Reshaping a Nanobody Against a Helical Face of an NYN Domain-Containing Protein

The target is an NYN domain-containing protein from a candidate division WOR-3 bacterium, possibly one domain of a longer chain. The binder is a nanobody. Both are numbered sequentially along the chains shown, not by an antibody scheme.

Target sequence: MYLIDGYNLLYQFEKDLKKEEINEKRERLISLLKDYCEKRKKKGWIFFDVKSIPLALLPQKIQKSEYLKISYTKDADLAIINLLENTKDITKYTVISSDRKICDYAQRRGFKVLNSQKFKNLLIDFLKGISKIE

Starting nanobody: QVQLVESGGGSVQAGGSLRLSCAASGVTSSIIFLGWFRQAPGKQREFVAAIILLGSSTYYADSVKGRFTITRDNAKNTMYLQMDSLKPEDTAVYYCNARSFLGGTRRGDYWGQGTQVTVSS

Predicted starting complex, target first:
């Protein structure tokens, strides 16, 4: 299962993302990740910090599909680290982040880490995939 | 539902330039990917260039980097491909592509009918 640092990944696509664009771009990233996880048959769990989302726009509970769970948390880094700390099977999670604290912790524990920039490139390659010409 | 209409194809001598246009209409708000693909006779369709609508990032096939430029007019839902320093190997049918999502996980994969580009040496 992927554990995804949501804003860390989103920021790889646009460093100067305006406040009024954040909600739309986040929803687009979620839609892409649902399709990616479904097609790859690999479950994901993405975490977004609440401080970057107006309270009125936050869901009251965890959103999920069959292949993707979405959490809005007070501290996405802490939420991911707590999951890793409570997991003995290091093969259960692959961490998607470029945050040094998360990556260093996960690597010291023996979890797989995939840099957000590298994962972005995998998503772009997925989007470049050609559907059959009809 | 999204409809795509390409224009601007034609014949040009090597070293010349062409500009392709792709006008998108219908339900365009859910589009994540706008791209150009090409197919030469007897070859598989290949990626040329794209804009990813999670930001404003553009991507190019290695064979066209530095020669082709993709741009978008947000107000008109129109994408352009400026093709400079054209080579005979650029001869192909060029297709506009859009990928969209409706209701989260549902996606559409939409194609134009294509426009012929012919580059003579």
């Amino acid at each position: 299962m992927y554990l995804i640092d949501g804003y860390n990944l989103l920021y790889q696509f646009e460093k100067d993302l305006k406040k009024e664009e954040i909600n739309e771009k986040r929803e687009r990233l979620i839609s892409l990740l649902k399709d990616y996880c479904e097609k790859r048959k690999k479950k994901g769990w993405i975490f977004f910090d609440v401080k970057s989302i107006p309270l009125a726009l936050l869901p009251q509970k965890i959103q999920k599909s069959e292949y993707l769970k979405i959490s809005y948390t007070k501290d996405a880094d802490l939420a991911i680290i707590n999951l890793l700390e409570n997991t003995k099977d290091i093969t259960k999670y692959t961490v998607i982040s470029s945050d040094r604290k998360i990556c260093d912790y996960a690597q010291r524990r023996g979890f797989k880490v995939l840099n957000s920039q590298k994962f972005k490139n995998l998503l772009i390659d997925f989007l470049k995939g050609i559907s059959k010409i009809e | 539902q999204v409809q795509l209409v390409e224009s601007g194809g034609g014949s040009v001598q090597a070293g010349g330039s062409l500009r392709l246009s792709c006008a998108a209409s219908g339900v365009t708000s859910s589009i994540i990917f706008l791209g150009w693909f090409r197919q030469a006779p007897g070859k598989q369709r290949e990626f040329v260039a794209a804009i990813i609508l999670l930001g404003s990032s553009t991507y190019y096939a290695d064979s066209v980097k530095g020669r082709f430029t993709i741009t978008r007019d947000n107000a008109k839902n129109t994408m352009y491909l400026q093709m400079d320093s054209l080579k005979p190997e650029d001869t192909a049918v060029y297709y506009c592509n859009a990928r969209s999502f409706l209701g989260g996980t549902r996606r559409g994969d939409y194609w134009g009918q294509g426009t012929q580009v012919t580059v003579s040496s």

The site is mostly helical and chemically mixed. Greasy target residues such as Phe13, Leu29, Leu32, Ile124, Leu127 and Ile130 lie among charged ones: Glu14, Glu24, Glu27 and Asp35 on one side of the ledger, Lys25, Arg28, Lys128 and Lys132 on the other. A binder must cover the grease without burying charge unpaired or setting like charges together. The starting nanobody met this surface with all three of its loops (CDRs) and a few framework residues.

Every structure and every outcome here was computed; the changes in binding are predictions, and none was measured. Each round altered the template, meaning the best design so far. A variant predicted to bind better became the new template; otherwise the template stood.

1. The first round combined Gly55Ile+Phe101Leu. Gly55, in CDR2, lightly touched the target's Phe13, Glu14 and Lys25, while Phe101, in CDR3, packed against Ser31 and Asp35. The variant was predicted to bind far worse, and the template stood. Its interface could not be modelled reliably, so the new contacts are unknown. One plausible reason is bulk: isoleucine put a branched side chain where glycine had none.

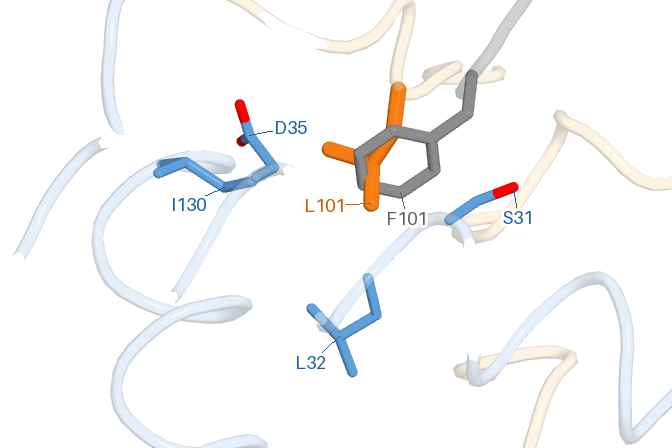
Phe101Leu, with the old side chain in gray, the new one in orange and the target's Ser31, Leu32, Asp35 and Ile130 in blue. In every panel, a dashed line is a polar contact in that particular model; the text counts only contacts that most of the models share.

2. Next came Tyr59Arg+Phe101Asn. Tyr59, in CDR2, packed against the target's Ile124, and Phe101 still covered Ser31 and Asp35. This pair underperformed the template in silico, which was kept. No dependable interface emerged for it. Both substitutions removed an aromatic ring, which may have cost greasy contact, though the two effects cannot be separated.

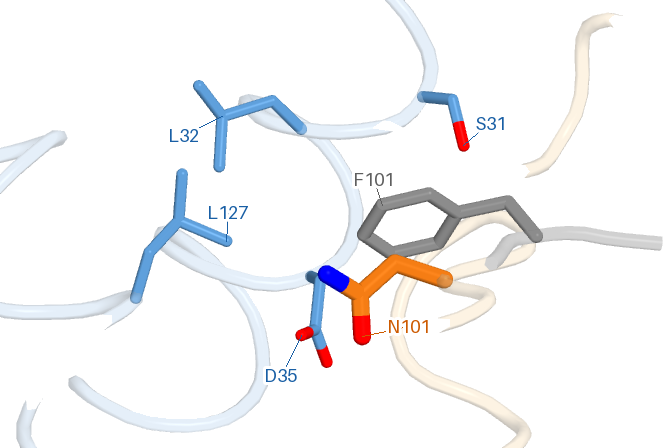
Phe101Asn near the target's Ser31, Leu32, Asp35 and Leu127.

3. Ile32Gln was tested alone. Ile32, in CDR1, packed against the target's Arg28. The variant was predicted to bind worse, so the template was unchanged. Gln32 did form a hydrogen bond to the backbone of Arg28 and packed against Arg28 and Leu127, but the whole pose shifted. Ile52 lost Phe13, and the backbone bonds from Leu53 to Arg28 and from Ser56 to Glu14 disappeared. The local gain probably did not repay those losses.

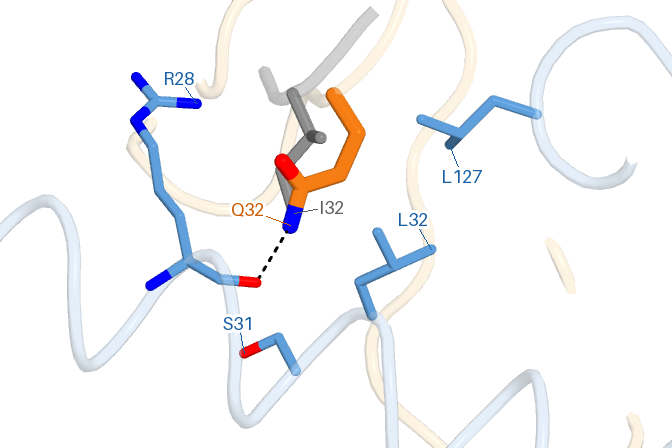
Ile32Gln beside the target's Arg28, Ser31, Leu32 and Leu127.

4. Leu53Trp was also a single substitution. Leu53, in CDR2, made hydrogen bonds through its backbone to the target's Lys25 and Arg28. Tryptophan at this position underperformed in silico, and the template stayed. The variant's contacts could not be assigned with confidence; the much larger side chain may simply have fitted poorly.

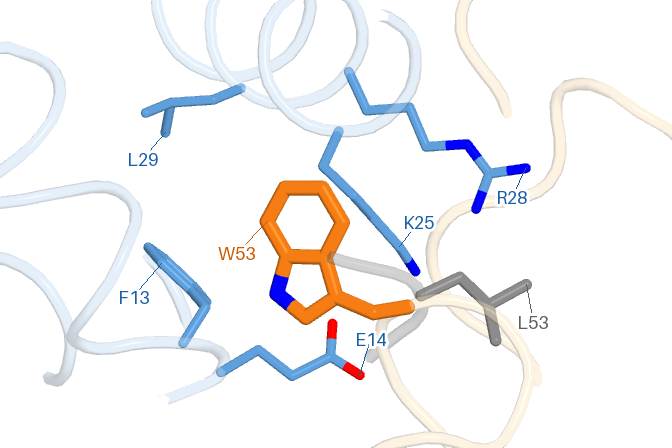
Leu53Trp near the target's Phe13, Glu14, Lys25, Arg28 and Leu29.

5. This round joined Phe33Asn+Ser56Arg. Phe33, in CDR1, packed against the target's Leu127 and Lys128; Ser56, in CDR2, hydrogen-bonded to Glu14 through both backbone and side chain. The variant was predicted to bind better and became the new template. Asn33 formed a hydrogen bond to Ser131, whereas Arg56 had no lasting contact. The pose shifted again, with the backbones of Thr28 and Ile31 now bonded to Arg28. A polar partner for Ser131 may have helped, but the pair shares the credit.

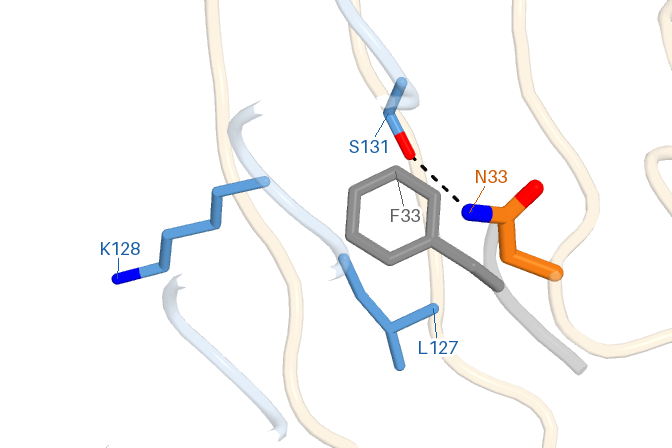
Phe33Asn facing the target's Leu127, Lys128 and Ser131.

6. Tyr59Gly+Gly104Gln followed. In the new template, Tyr59 hydrogen-bonded to Ser131 and to the backbone of Leu127 on the target, and packed against Lys128 and Ser131. Gly104, in CDR3, only grazed Glu38 and Lys39. The variant was predicted to bind worse, and the template held. Neither new residue kept a lasting contact. Glycine has no side chain with which to replace tyrosine's ring or hydroxyl, a likely part of the loss.

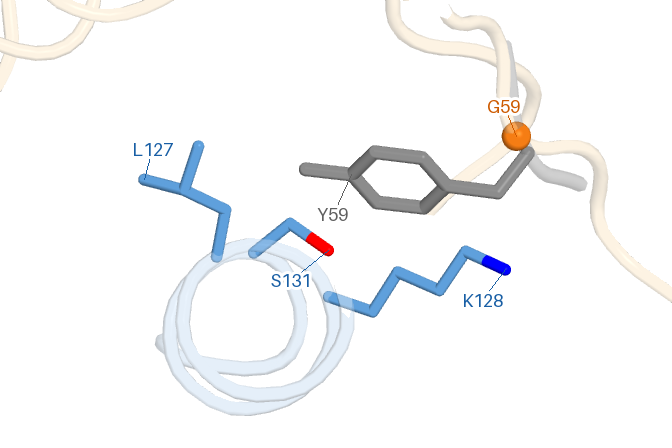
Tyr59Gly near the target's Leu127, Lys128 and Ser131.

7. Three substitutions came together: Gly55Ile+Ser100Tyr+Gly104Lys. Gly55 made a backbone hydrogen bond to the target's Glu14, Ser100 had no lasting contact, and Gly104 lightly touched Glu38 and Lys39. The trio underperformed the template by a wide margin in silico, and the template remained. Its interface could not be resolved. Added bulk at Gly55 is again a possible cause, but the other two changes may have contributed.

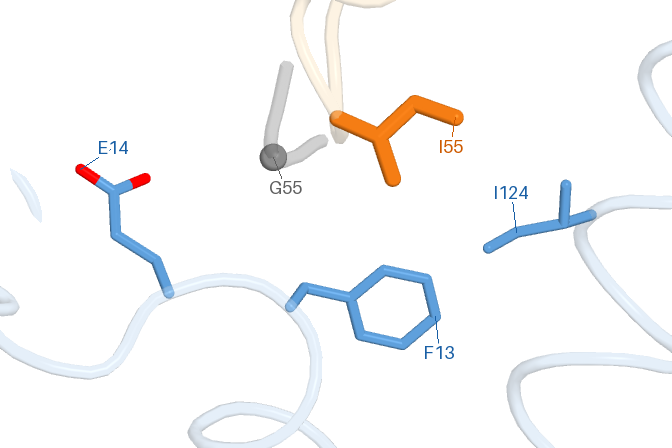
Gly55Ile near the target's Phe13, Glu14 and Ile124.

8. Ile31Met changed one CDR1 residue whose backbone was hydrogen-bonded to the target's Arg28. It was predicted to bind worse, leaving the template in place. Met31 kept that same backbone bond, so the contacts do not explain the result.

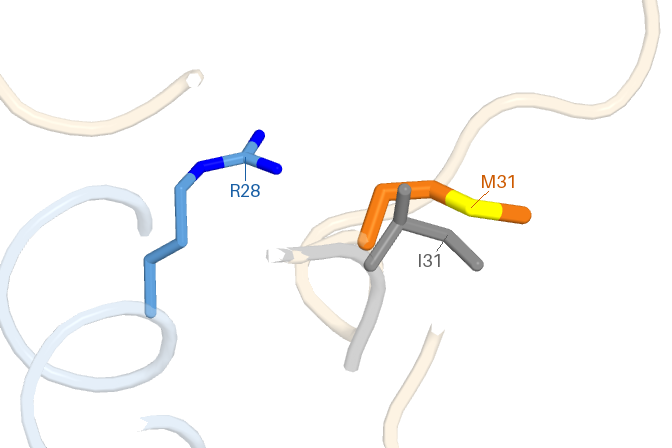
Ile31Met beside the target's Arg28.

9. Ser29Asp, another single substitution in CDR1, replaced a small polar residue packed against the target's Glu27. The variant was predicted to bind far worse, and the template was retained. Asp29 sat close to Glu24. Placing a negative charge beside another is the likely penalty, and new packing by Phe37 on Ser131 and Arg99 on Ile130 did not offset it.

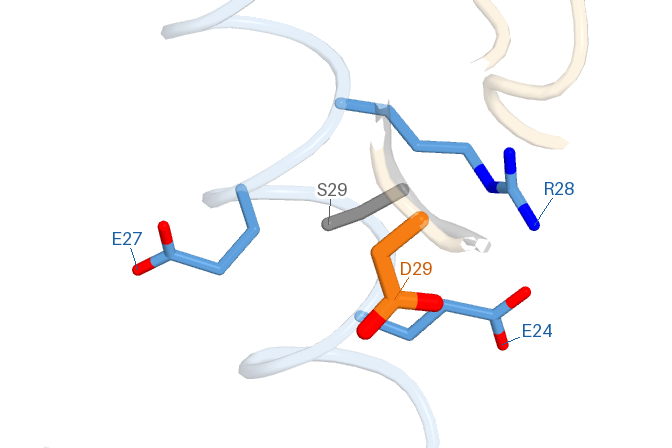
Ser29Asp near the target's Glu24, Glu27 and Arg28.

10. Ile52Tyr+Arg99Ser+Phe101Ser altered two loops. Ile52, in CDR2, packed against the target's Ile124 and Leu127. Arg99, in CDR3, hydrogen-bonded to the backbones of Ile130 and Ile133 and packed on Ser131, while Phe101 covered Ser31 and Asp35. The variant was predicted to bind far worse; the template was not replaced. Tyr52 kept only Leu127, Ser99 skimmed Ser131, and Ser101 kept only Asp35. The two serines were probably too short to replace what arginine and phenylalanine had reached, though tyrosine's share is unclear.

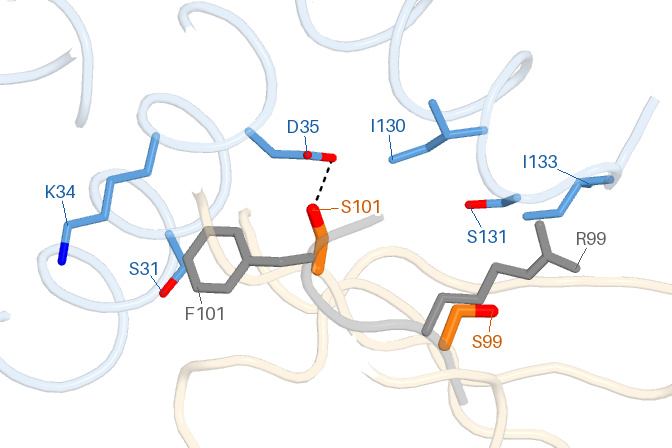
Phe101Ser and Arg99Ser near the target's Ser31, Lys34, Asp35, Ile130, Ser131 and Ile133.

11. Thr28Trp+Leu54Tyr+Leu102Gln came next. The backbone of Thr28 was hydrogen-bonded to the target's Arg28; Leu54, in CDR2, packed against Phe13, Lys25 and Leu29; Leu102 had no lasting contact. In silico the variant underperformed by a large margin, and the template carried on. No trustworthy interface was obtained. Two larger aromatic side chains may have been hard to accommodate, but the round cannot say which substitution mattered.

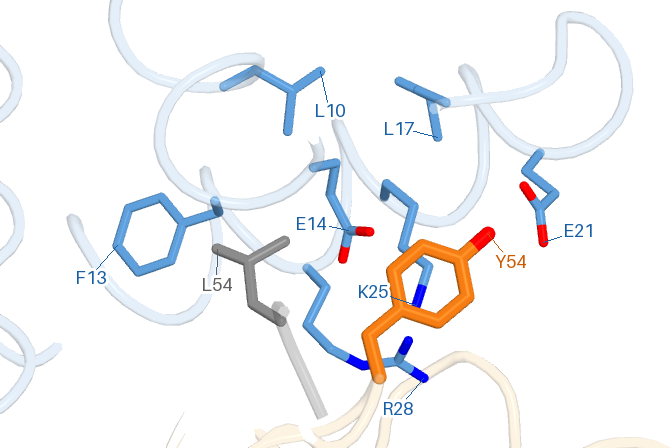
Leu54Tyr, laid onto the template's pose, near the target's Leu10, Phe13, Glu14, Leu17, Glu21, Lys25 and Arg28.

12. Ile32Gln returned, now in the template carrying Asn33 and Arg56, where Ile32 packed against the target's Leu127. This time the substitution was predicted to bind better, and it became the new template. Gln32 hydrogen-bonded to the backbone of Arg28 and packed against Arg28, Leu32 and Leu127. Asn33 also gained a bond to the backbone of Leu127. Glutamine can pair polar bonding with packing along its chain, but round 3 showed that its value depended on the surrounding pose.

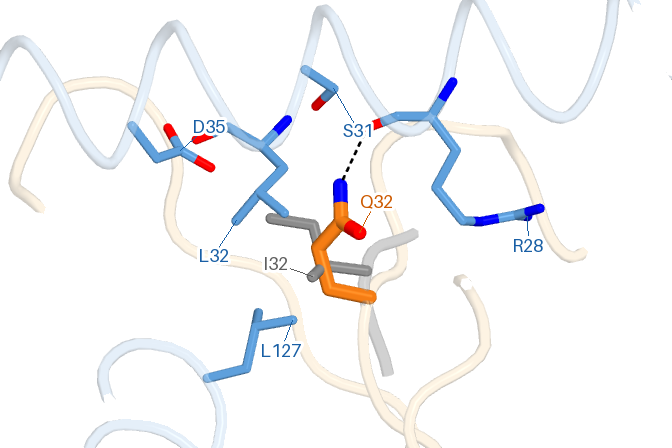
Ile32Gln near the target's Arg28, Ser31, Leu32, Asp35 and Leu127.

13. Gln32Ile+Asn33Tyr+Phe101Leu changed three contact residues. Gln32 held the contacts just described; Asn33 bonded to Ser131 and the backbone of Leu127 on the target; Phe101 packed against Asp35, Phe126 and Ile130. The trio was predicted to bind far worse, and the template survived. Its new contacts could not be modelled with confidence. Loss of the two polar side chains' hydrogen bonds is a reasonable suspicion, with no way to apportion blame.

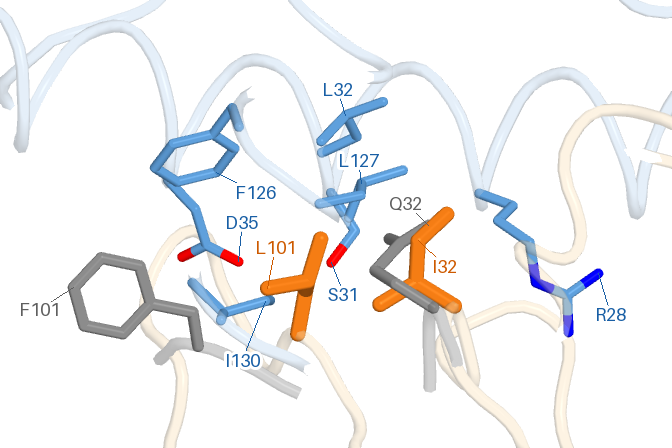
Phe101Leu and Gln32Ile, laid onto the template's pose, near the target's Arg28, Ser31, Leu32, Asp35, Phe126, Leu127 and Ile130.

14. Val27Asp+Tyr59Trp paired a CDR1 residue that grazed the target's Arg28 with Tyr59, which bonded to Ser131 and the backbone of Leu127 and packed against Lys128, Ser131 and Lys132. The variant underperformed the template in silico and was set aside. Asp27 made no lasting contact. Trp59 kept the Ser131 bond and much of the packing, but lost the bond to Leu127's backbone. Its larger ring system was perhaps an imperfect stand-in for tyrosine.

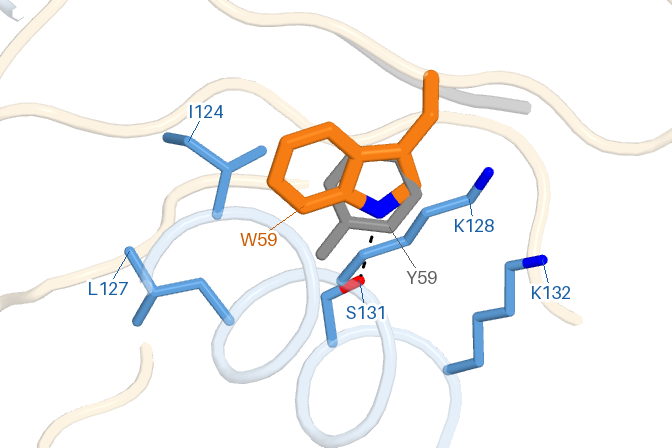
Tyr59Trp near the target's Ile124, Leu127, Lys128, Ser131 and Lys132.

15. Leu54Tyr+Tyr59Asp changed two CDR2 residues. Leu54 packed against the target's Phe13, Lys25, Arg28 and Leu29, and Tyr59 had the contacts given in round 14. Together they were predicted to bind far worse, so the template stood. Tyr54 spread over Leu10, Phe13, Arg28, Leu29 and Leu32, and Asp59 formed a salt bridge with Lys132. Yet Tyr59's bonds to Leu127 and Ser131 were gone, as was Asn33's to Ser131. One new charge pair probably did not make up for them.

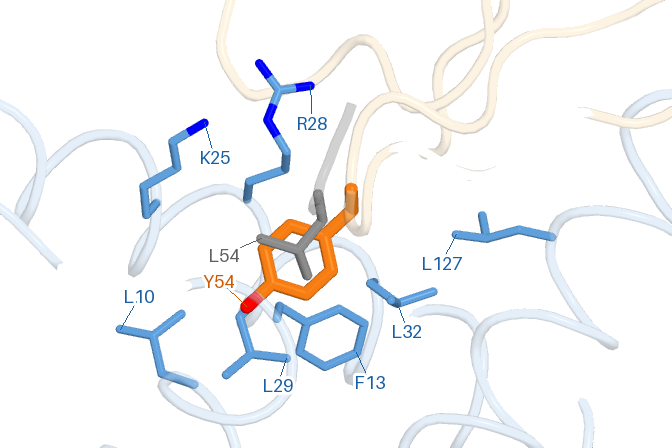
Leu54Tyr near the target's Leu10, Phe13, Lys25, Arg28, Leu29, Leu32 and Leu127.

16. Leu53Phe+Leu54Gly altered neighbors in CDR2. Leu53 made a backbone hydrogen bond to the target's Lys25 and packed against Arg28; Leu54 covered Phe13, Lys25, Arg28 and Leu29. The pair was predicted to bind far worse, and the template was kept. No interface could be assigned reliably. Glycine removed the greasy side chain at position 54, a probable though not isolated cause.

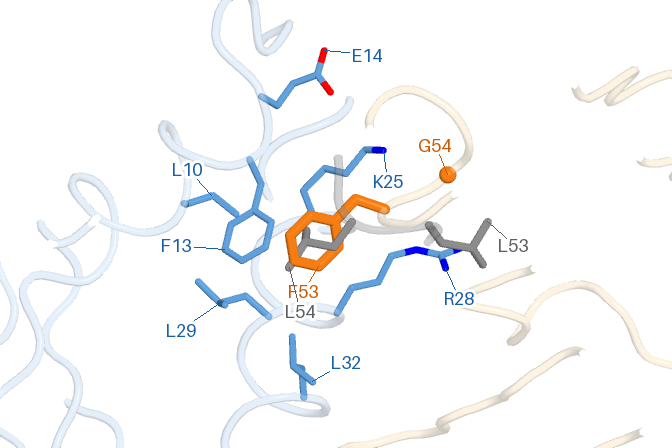
Leu53Phe and Leu54Gly near the target's Leu10, Phe13, Glu14, Lys25, Arg28, Leu29 and Leu32.

17. Ile31Val+Ser57Ile+Thr105Gly spanned all three loops. The backbone of Ile31 bonded to the target's Arg28, Ser57 lightly touched Ile124, and Thr105 had no lasting contact. The variant outperformed the template in silico and replaced it. Val31 preserved the backbone bond, Ile57 packed against Ile124, and Gly105 gained a backbone bond to Lys39. Matching grease with grease at Ile124 may have helped, but the credit belongs to the trio.

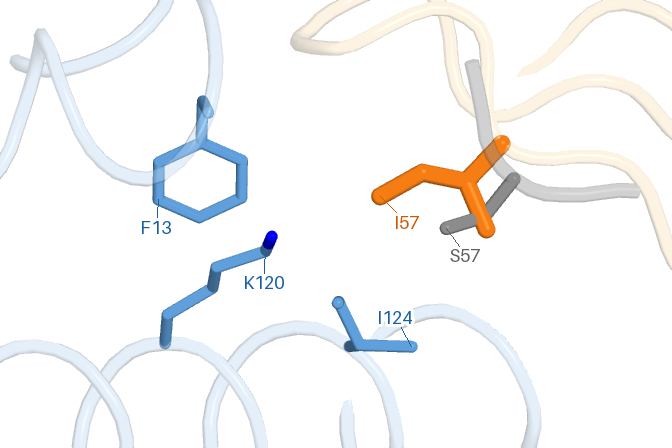
Ser57Ile near the target's Phe13, Lys120 and Ile124.

18. Leu54Phe+Arg99Lys revisited two contact residues. Leu54 packed against the target's Phe13, Glu14, Arg28 and Leu29; Arg99 bonded to the backbones of Ile130 and Ser131 and packed against both. The variant was predicted to bind far worse, and the template was not displaced. Phe54 touched more residues, adding Leu10, Lys25 and Leu32, while Lys99 bonded to the backbone of Ile133 instead. Gln32 also lost its bond to Arg28's backbone. The contacts alone do not account for so large a drop.

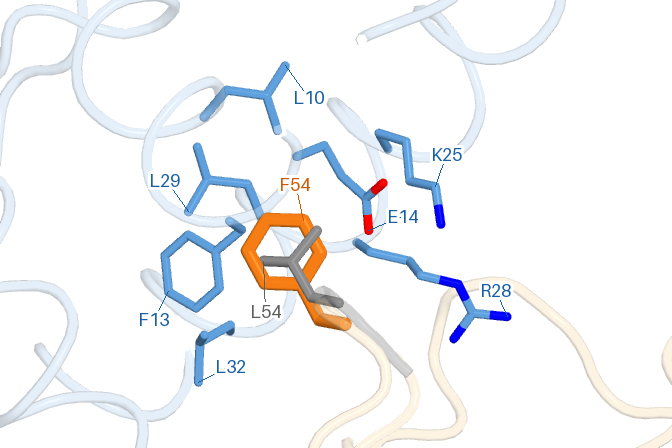
Leu54Phe near the target's Leu10, Phe13, Glu14, Lys25, Arg28, Leu29 and Leu32.

The best design overall was therefore the round 17 variant, predicted to bind far better than the starting nanobody. It differed by Ile31Val+Ile32Gln+Phe33Asn+Ser56Arg+Ser57Ile+Thr105Gly.

Final nanobody: QVQLVESGGGSVQAGGSLRLSCAASGVTSSVQNLGWFRQAPGKQREFVAAIILLGRITYYADSVKGRFTITRDNAKNTMYLQMDSLKPEDTAVYYCNARSFLGGGRRGDYWGQGTQVTVSS

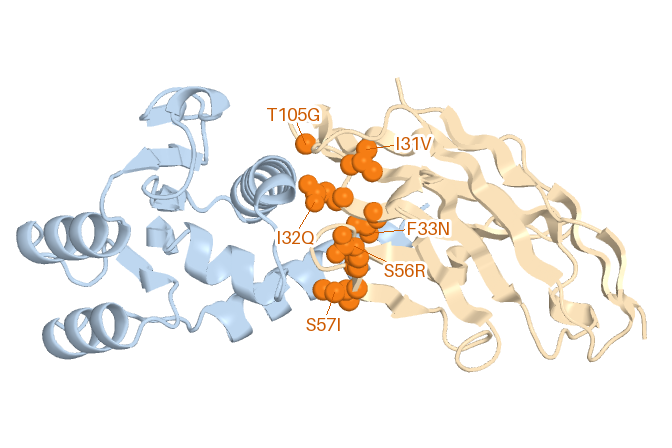
The whole final complex, with the target in pale blue, the binder in pale orange and the side chains that differ from the start as orange spheres.

What this target wants from a binder, as far as the predictions go, is grease over its hydrophobic patches and polar groups at the helix edges. In CDR2, they favor leucine at position 54 over Phe13 and Leu29: tyrosine, phenylalanine and glycine all appeared in far weaker predicted variants, though never alone. Ile52 covers Ile124 and Leu127, and Ile57 adds to the cover on Ile124. Tyr59 supplies both a ring and a hydrogen bond to Ser131; arginine, glycine, tryptophan and aspartate there all accompanied predicted losses. In the final model Arg56 forms salt bridges with Glu14 and Glu21, a sensible charge match whose separate value was not tested.

In CDR1, the predictions favor Asn33 and, once the pose suits it, Gln32, which bonds to Arg28's backbone and packs against Leu127. Val31 is compatible with the best design, whereas methionine alone was predicted to weaken binding. In CDR3, Phe101 over Asp35 and Arg99 along Ile130 and Ser131 look worth keeping, since every variant that replaced either was predicted to bind worse, always with other changes present.

The clearest warning is against an acidic residue at position 29, near Glu24 and Glu27. Tryptophan at position 53 also looks unfavorable, and isoleucine at Gly55 is suspect. More contacts did not guarantee a better prediction, and the same substitution could fail in one template and succeed in another, so each is best judged within the whole interface.